Engineer: The target is an acyl carrier protein from Clostridia: MKEKILQICKNIDDTIDYSVDGLVDNGLLDSVTLIEIVSGLEDTLKISIPYEEISPENFNSIDAMIKMVTRYV

The starting antibody Fv, numbered sequentially along each chain, is: VH: EVQLVESGGGLVQPGGSLRLSCAASGFIILFYDMHWVRQAPGKGLEWVASIMVIFGKPSYADSVKGRFTISADTSKNTAYLQMNSLRAEDTAVYYCARQGSSGDGFRTPSGRRPLAYWGQGTLVTVSS VL: DIQMTQSPSSLSASVGDRVTITCRASQSIRSFLAWYQQKPGKAPKLLIYSASTLQSGVPSRFSGSRSGTDFTLTISSLQPEDFATYYCQQYLGRYRTFGQGTKVEIK

The two are predicted to dock like this:
């Protein structure tokens, strides 16, 4: 799961260090990149992410993204 | 077609307040970073503020921090700049701008993008 | 704070001339530099992003290059419609910084 989510993110922007915390809070993800990541997660994992899950808490790290998407797989 | 239309500019005394609006069409602002850039008469461009609309997360230039508030109302597809404690040096044309996106052919290695779309601007004059 | 030092502040040139405008960043901004054109009374228009990538619809006589923290906008054969002020802008982080602008006047 972790490697799959990491590859989705890297396909969209491979210059970001996804191993850090604070991807949103430190400004590493802008709105366009964030929405592309959401779409990539939905398409690759065959899930629908509720709008309520699109929050800084769920996108500030790869581990936060994993925890969020595993609720919908 | 992407369009940005600013409004709300005018004459205001020092210490006064003014709210600028940026009505957007041709896209949904929820999915973009929105920006304000100003230009004093005869001077260059100065970035003022941006907002990551989906999270309501703002950023400000030091020159306006604490006095200006950027916000958005997604139901009206409109961004705002609330300007308080206005000073003579805030006199400028204020432009609303939107970041470029992947659908526009931009490929960037970071979560930062240039300002691809601009409104025509609205003039704010701060004068006694 | 990333400062952008743009030069010259103004220049005069004839139609057909090669024009070069430079912009220097006070620290590395990688290739996150844009060039904008602004005509009197109009909003800025994006010309170049990522230092050297031409925006759609921009004539091929415009080009951009990078050497370290030095960036160059070149107009290979100046046309009458190129009378404008040109700005560089860094966009490495959330904060944006413009150069002070270069006014290009056609003789």
């Amino acid at each position: 799961m972790k490697e799959k989510i990491l590859q989705i993110c890297k396909n969209i922007d491979d210059t970001i260090d996804y191993s850090v915390d604070g991807l949103v809070d430190n400004g590493l993800l802008d709105s366009v990149t964030l929405i592309e990541i959401v779409s990539g997660l939905e398409d690759t994992l065959k899930i629908s992410i509720p709008y309520e899950e699109i929050s800084p808490e769920n996108f500030n790290s790869i581990d936060a993204m994993i925890k969020m998407v595993t609720r919908y797989v | 077609e992407v369009q940005l239309v600013e409004s709300g500019g005018g004459l205001v005394q020092p210490g006064g307040s003014l709210r600028l609006s940026c009505a957007a069409s041709g896209f949904i602002i929820l999915f973009y970073d929105m920006h304000w850039v100003r230009q004093a008469p005869g001077k260059g461009l100065e970035w003022v503020a941006s907002i990551m609309v989906i999270f309501g997360k703002p950023s400000y230039a030091d020159s306006v921090k604490g006095r200006f508030t950027i916000s958005a109302d997604t139901s009206k597809n409109t961004a705002y700049l609330q300007m308080n404690s206005l000073r003579a040096e805030d006199t400028a044309v204020y432009y609303c701008a939107r970041q470029g996106s992947s659908g526009d052919g931009f490929r960037t290695p970071s979560g930062r993008r240039p300002l691809a779309y601009w409104g025509q601007g609205t003039l704010v004059t701060v004068s006694s | 704070d990333i400062q952008m030092t743009q030069s010259p502040s103004s220049l005069s040139a004839s139609v057909g001339d090669r024009v070069t405008i430079t912009c220097r960043a006070s620290q590395s901004i990688r290739s996150f530099l844009a060039w904008y054109q602004q005509k009197p009374g109009k909003a800025p228009k994006l010309l170049i992003y990522s230092a050297s990538t031409l925006q759609s619809g921009v004539p091929s006589r415009f080009s951009g290059s990078r050497s370290g923290t030095d960036f160059t906008l070149t107009i290979s054969s100046l046309q009458p419609e190129d009378f404008a002020t040109y700005y560089c802008q860094q966009y490495l982080g959330r904060y944006r910084t413009f150069g002070q602008g270069t006014k290009v006047e056609i003789k």

Analyst: All structures and binding changes here are computed predictions, not measurements.

Engineer: What does HC D33T+S101L do? HC Asp33 hydrogen-bonds to target Ser31, despite the like charge of target Asp30 nearby, and HC Ser101 rests against target Val32.

Analyst: It is predicted to diminish binding sharply, leaving no reliable pose. Losing those hydrogen bonds or crowding target Val32 could each be responsible.

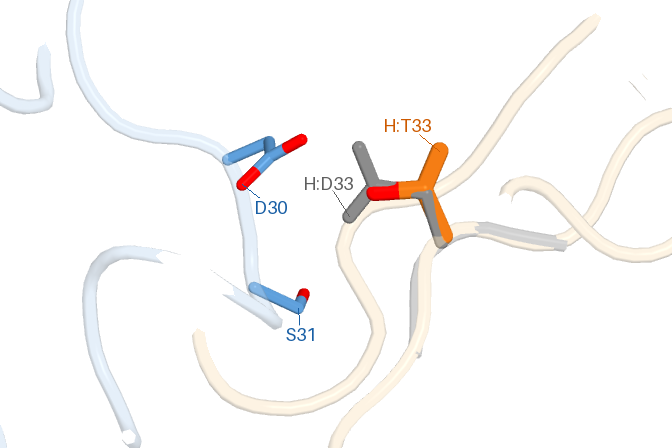
HC D33T, overlaid on the earlier pose near target Asp30 and Ser31, with old side chains gray, new ones orange and target residues blue. In every panel, a dashed line is a polar contact in that particular model; the discussion ignores those that don't recur across predictions.

Engineer: And HC Y32F+V53T? HC Tyr32 packs against target Val32, while HC Val53 grazes target Ser31.

Analyst: Predicted binding is essentially unchanged, so the starting sequence remains the working design. HC Phe32 keeps the packing, suggesting the hydroxyl is dispensable. HC Thr53 adds a backbone hydrogen bond to target Ser31, without evident benefit.

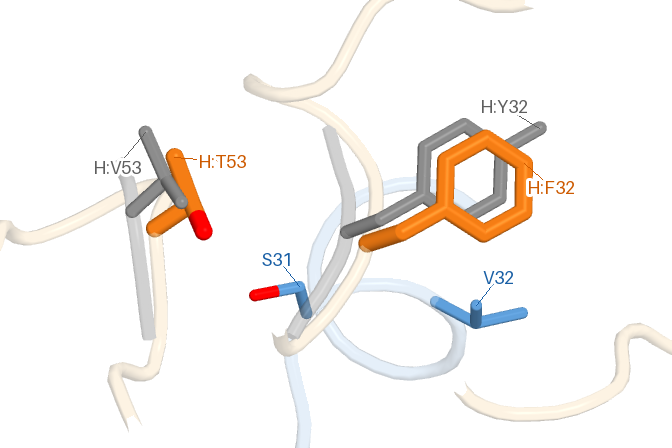
HC Y32F+V53T beside target Ser31 and Val32.

Engineer: HC L30F+Y32R changes that tyrosine along with HC Leu30, which touches target Tyr51.

Analyst: This variant is predicted to diminish binding. HC Phe30 still meets target Tyr51, but HC Arg32 only brushes target Ser31 and Val32. A flexible, charged side chain probably covers the valine less well than a ring.

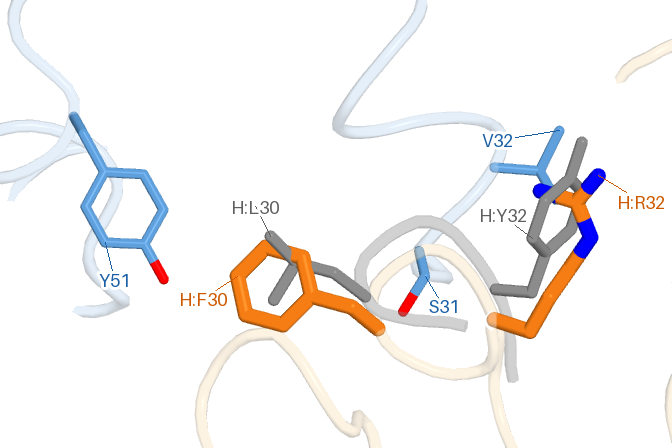
HC L30F+Y32R with target Ser31, Val32 and Tyr51.

Engineer: What about HC I54L+S110N? HC Ile54 contacts target Leu34 and Ile54; HC Ser110 skims target Asp13 and Thr15.

Analyst: The pair is expected to diminish binding. HC Leu54 keeps target Ile54 but loses Leu34, and HC Asn110 makes only glancing contacts. Branching may matter in this hydrophobic patch, though either substitution could be responsible.

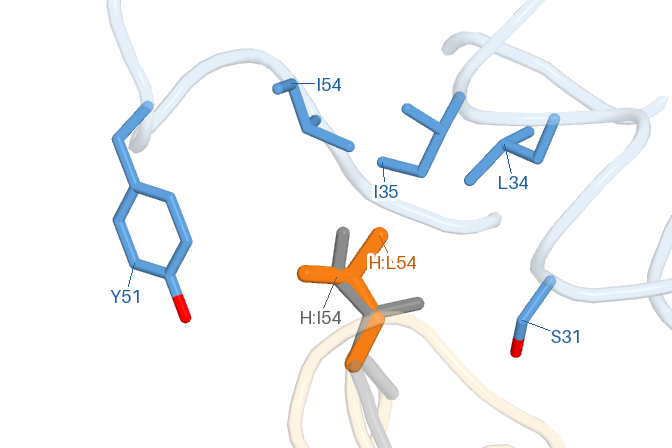
HC I54L near target Leu34, Ile35 and Ile54.

Engineer: In HC F31I+G111K, the phenylalanine starts against target Ile35, and the glycine's backbone hydrogen-bonds to target Asp13.

Analyst: Modelled binding diminishes. HC Ile31 retains its contact, but HC Lys111 loses the hydrogen bond and forms no salt bridge. The loop may need glycine's small size and backbone freedom.

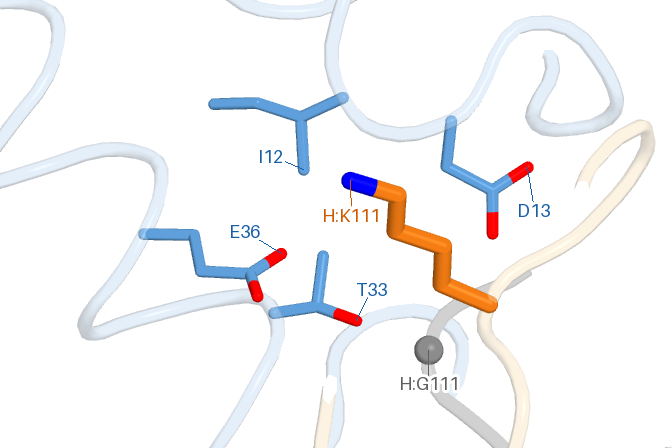
HC G111K near target Asp13, Thr33 and Glu36, with the old binder overlaid on the new pose.

Engineer: How does HC L30I+Y32N fare, at the positions touching target Tyr51 and Val32?

Analyst: It is predicted to diminish binding greatly. HC Ile30 still reaches target Tyr51, but both HC Asn32 and HC Gln99 lose touch with target Val32. Small, polar asparagine likely leaves that hydrophobic side chain poorly covered.

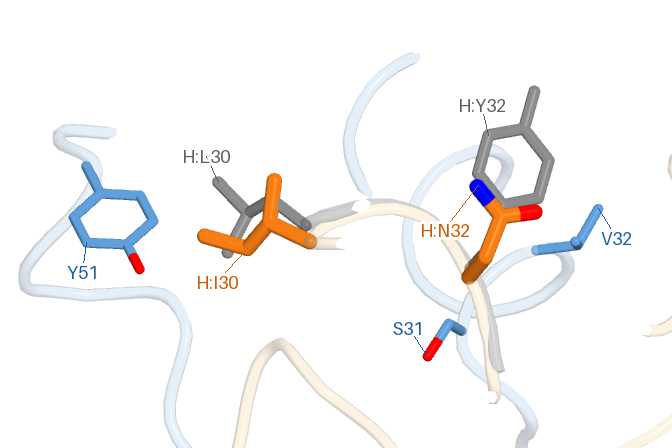
HC L30I+Y32N alongside target Ser31, Val32 and Tyr51.

Engineer: Consider HC Y32F+P109L. The tyrosine covers target Val32, and the proline lightly touches target Asp13.

Analyst: Computed binding holds steady. HC Phe32 again preserves the packing, and HC Leu109 merely grazes target Ile12 and Asp13, apparently too peripheral to help.

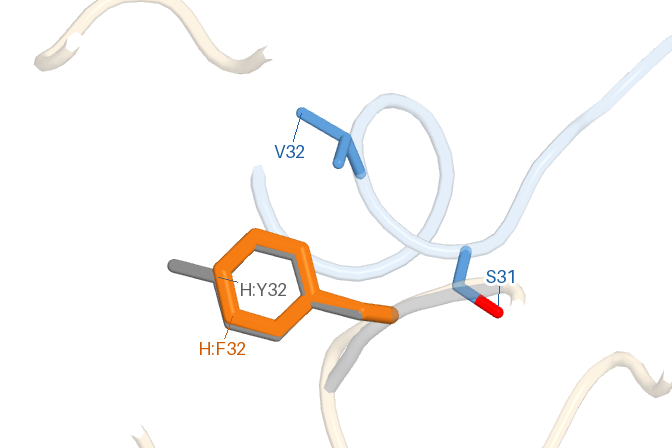
HC Y32F next to target Ser31 and Val32.

Engineer: What happens with HC M52L+S110N? HC Met52 lies against target Asp30, Ser31 and Leu34; HC Ser110 has faint contact with target Asp13 and Thr15.

Analyst: Binding is predicted to diminish steeply. HC Leu52 only skims target Val24, Leu29 and Ser31, while HC Asn110 brushes target Asp13. Methionine's unbranched reach may suit this spot, but the asparagine appears in an earlier weakened variant too.

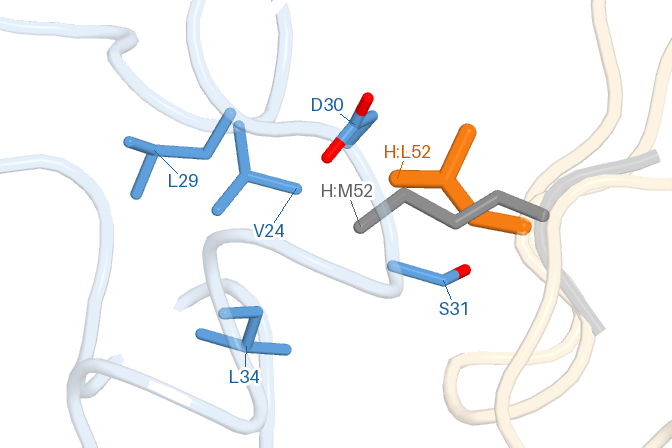
HC M52L among target Val24, Leu29, Asp30, Ser31 and Leu34.

Engineer: Take HC F55Y+R113Q. HC Phe55 nestles among target Val24, Leu34, Ile54, Ser55 and Pro56. HC Arg113 forms a salt bridge with target Asp30, hydrogen-bonds to Thr33 and touches Val32.

Analyst: The prediction is greatly diminished binding, with no dependable pose. Glutamine cannot form a salt bridge, and tyrosine brings a hydroxyl into a mostly nonpolar pocket. Both could contribute.

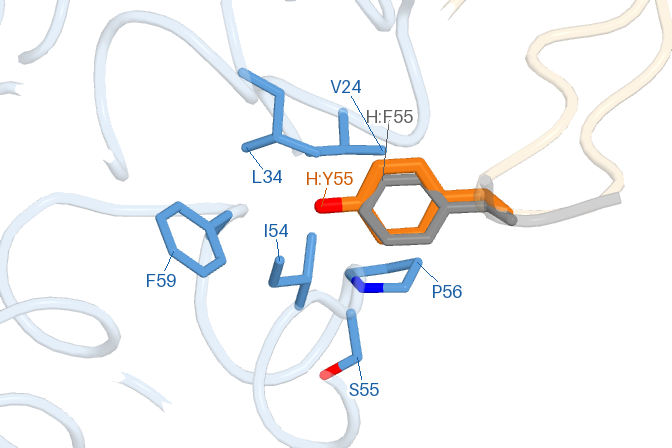
HC F55Y with target Val24, Leu34, Ile54, Pro56 and Phe59.

Engineer: And HC V53N+F55Y, pairing that pocket position with the valine that grazes target Ser31?

Analyst: This too is predicted to diminish binding sharply. HC Tyr55 keeps the pocket contacts and hydrogen-bonds to the target Leu29 backbone, while HC Asn53's backbone bonds to target Ser31. However, HC Met52 loses target Ser31 and Leu34, and HC Lys57 loses target Val24. The new bonds seemingly fail to repay the disturbed packing.

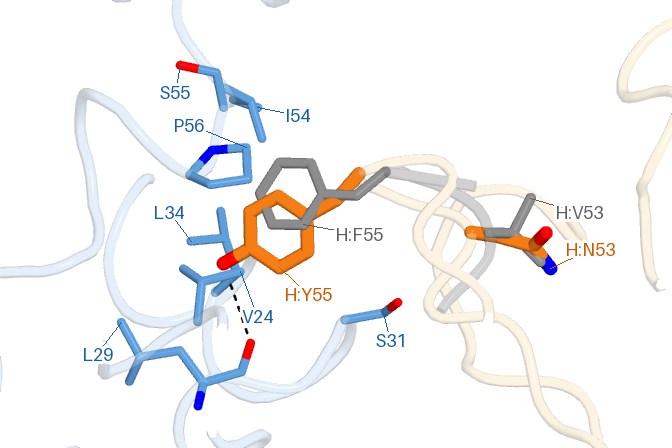
HC V53N+F55Y around target Val24, Leu29, Ser31, Leu34 and Pro56.

Engineer: What of HC K57L + LC R94I? HC Lys57 lies against target Val24 and Asp25, and LC Arg94 against target Gly27.

Analyst: Together they are predicted to boost binding, and this becomes the working design. HC Leu57 only brushes target Val24, and LC Ile94 keeps target Gly27. These contacts don't explain the gain, and neither substitution can be credited alone.

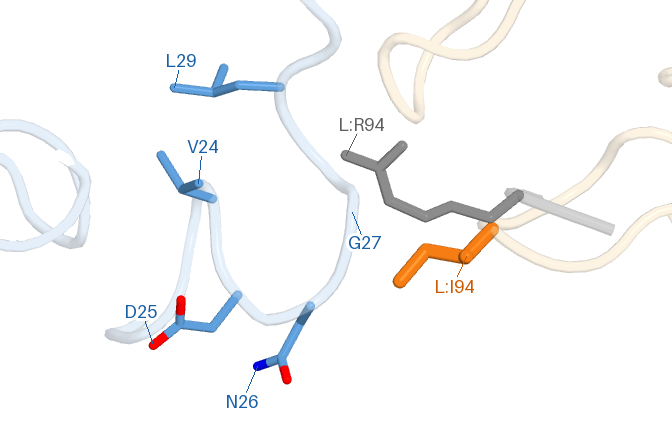
LC R94I near target Asp25, Asn26 and Gly27.

Engineer: On that background, how about HC R112L+R113Y? HC Arg112 skims target Gly27 and Asp30; HC Arg113 holds target Asp30, Val32 and Thr33.

Analyst: Predicted binding diminishes. HC Leu112 packs against target Asp30. HC Tyr113 keeps target Val32 and hydrogen-bonds to Glu36 and, through backbone, Asp30. The salt bridge is gone, though, and HC Ile54 loses target Leu34. This acidic surface probably prefers the positive charge.

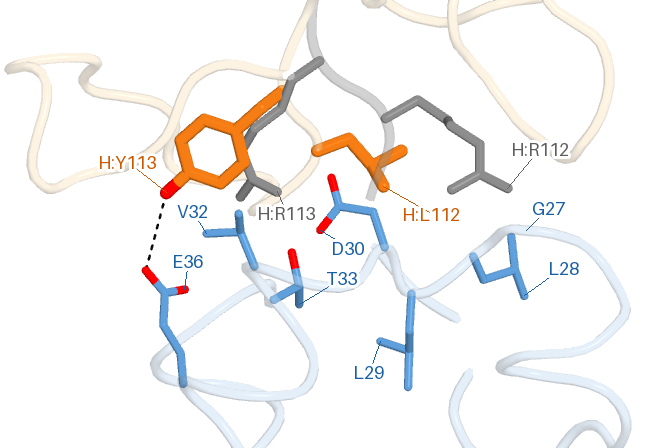
HC R112L+R113Y facing target Asp30, Val32, Thr33 and Glu36.

Engineer: In HC F31L + LC I94L, the outgoing residues touch target Ile35 and Gly27, respectively.

Analyst: No real change in binding is predicted, so the working design stays. HC Leu31 keeps target Ile35, and LC Leu94 touches target Asn26 as well as Gly27. Both sites seem to tolerate these hydrophobic swaps.

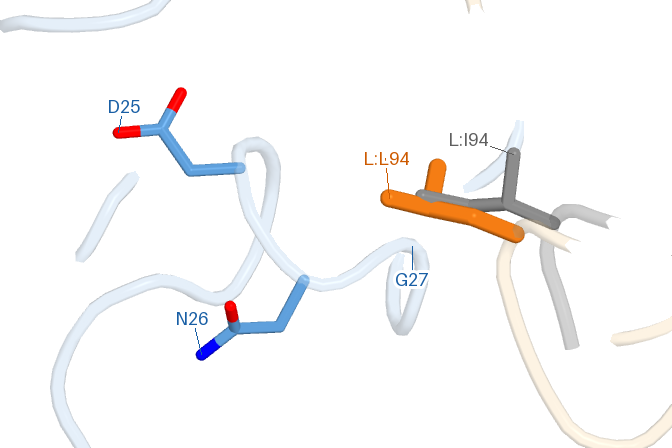
LC I94L beside target Asp25, Asn26 and Gly27.

Engineer: What does HC D33W+F55Q do? The aspartate hydrogen-bonds to target Ser31, and the phenylalanine fills the pocket around target Leu34.

Analyst: It is expected to diminish binding severely, and no credible pose emerges. Tryptophan may be too bulky beside target Ser31, and glutamine too polar for the pocket.

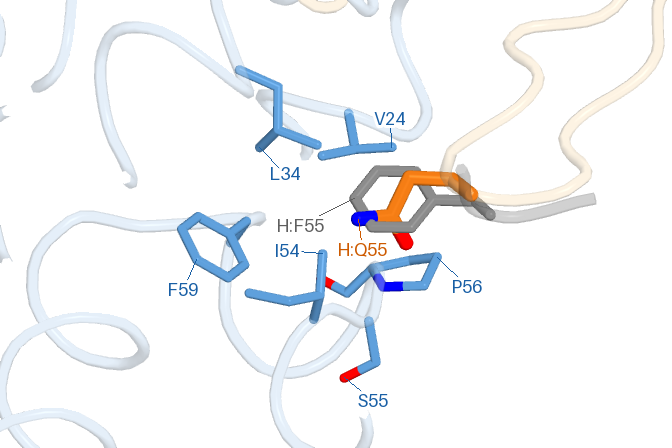
HC F55Q, overlaid on the earlier pose among target Val24, Leu34, Ile54 and Pro56.

Engineer: And HC F31L+Y32F, where the existing rings meet target Ile35 and Val32?

Analyst: Modelled binding stays about level. Both contacts survive, suggesting that nonpolar coverage is what these positions supply.

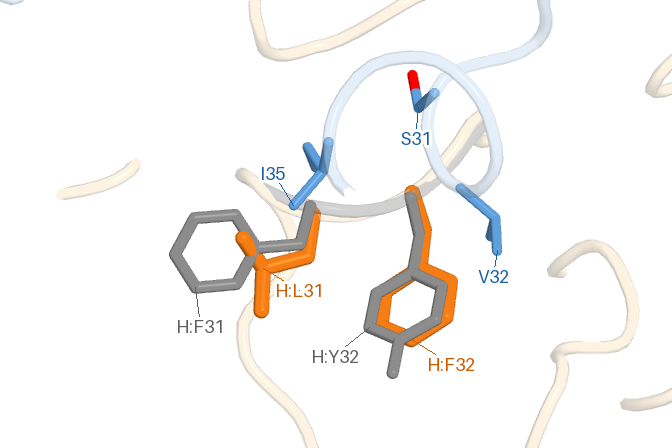
HC F31L+Y32F with target Ser31, Val32 and Ile35.

Engineer: How about LC Y91T+I94K? LC Tyr91 has no consistent target contact, and LC Ile94 rests on target Gly27.

Analyst: This variant is predicted to boost binding and becomes the working design. LC Thr91 has no stable contact either, and LC Lys94 only grazes target Asp25. Meanwhile, HC Ser110 gains hydrogen bonds to the backbone of target Leu28 and Asp30 and packs against Thr33. The effect may be indirect, letting the HC loop settle differently, but which substitution matters is unresolved.

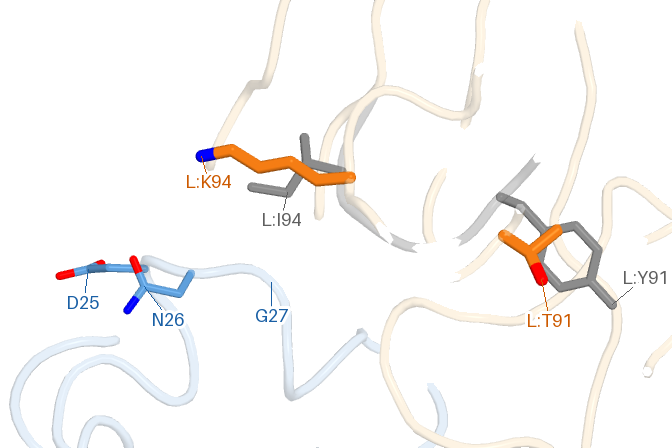
LC Y91T+I94K with target Asp25, Asn26 and Gly27.

Engineer: Which design is best overall?

Analyst: That one, carrying HC K57L + LC Y91T+R94K relative to the start. It is predicted to boost binding greatly over the starting design, with a confidently modelled interface. Its sequence is: VH: EVQLVESGGGLVQPGGSLRLSCAASGFIILFYDMHWVRQAPGKGLEWVASIMVIFGLPSYADSVKGRFTISADTSKNTAYLQMNSLRAEDTAVYYCARQGSSGDGFRTPSGRRPLAYWGQGTLVTVSS VL: DIQMTQSPSSLSASVGDRVTITCRASQSIRSFLAWYQQKPGKAPKLLIYSASTLQSGVPSRFSGSRSGTDFTLTISSLQPEDFATYYCQQTLGKYRTFGQGTKVEIK

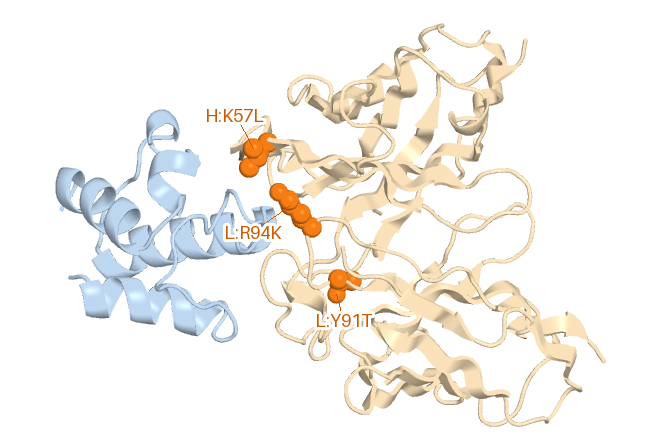
The final complex, with the target pale blue, the binder pale orange and side chains that differ from the start as orange spheres.

Engineer: What does this target want from a binder?

Analyst: The predictions favor hydrophobic cover around a polar center, although paired substitutions leave individual roles inferred. HC Met52, Ile54 and Phe55 gather around target Leu34. Target Val32 suits tyrosine or phenylalanine at HC 32, and target Ile35 accepts phenylalanine or leucine at HC 31.

At the center, they favor HC Asp33 hydrogen-bonding to target Ser31, with HC Gln99 and positively charged HC Arg113 engaging target Asp30. Small HC Ser110 and Gly111 lie close along target Leu28 to Asp30. The predicted gains come from the margins, in variants changing HC 57, LC 91 and LC 94.

They disfavor polar replacements at HC 55, nonaromatic polar residues at HC 32, leucine at HC 52 or 54, larger residues at HC 110 or 111, and giving up HC Asp33 or Arg113.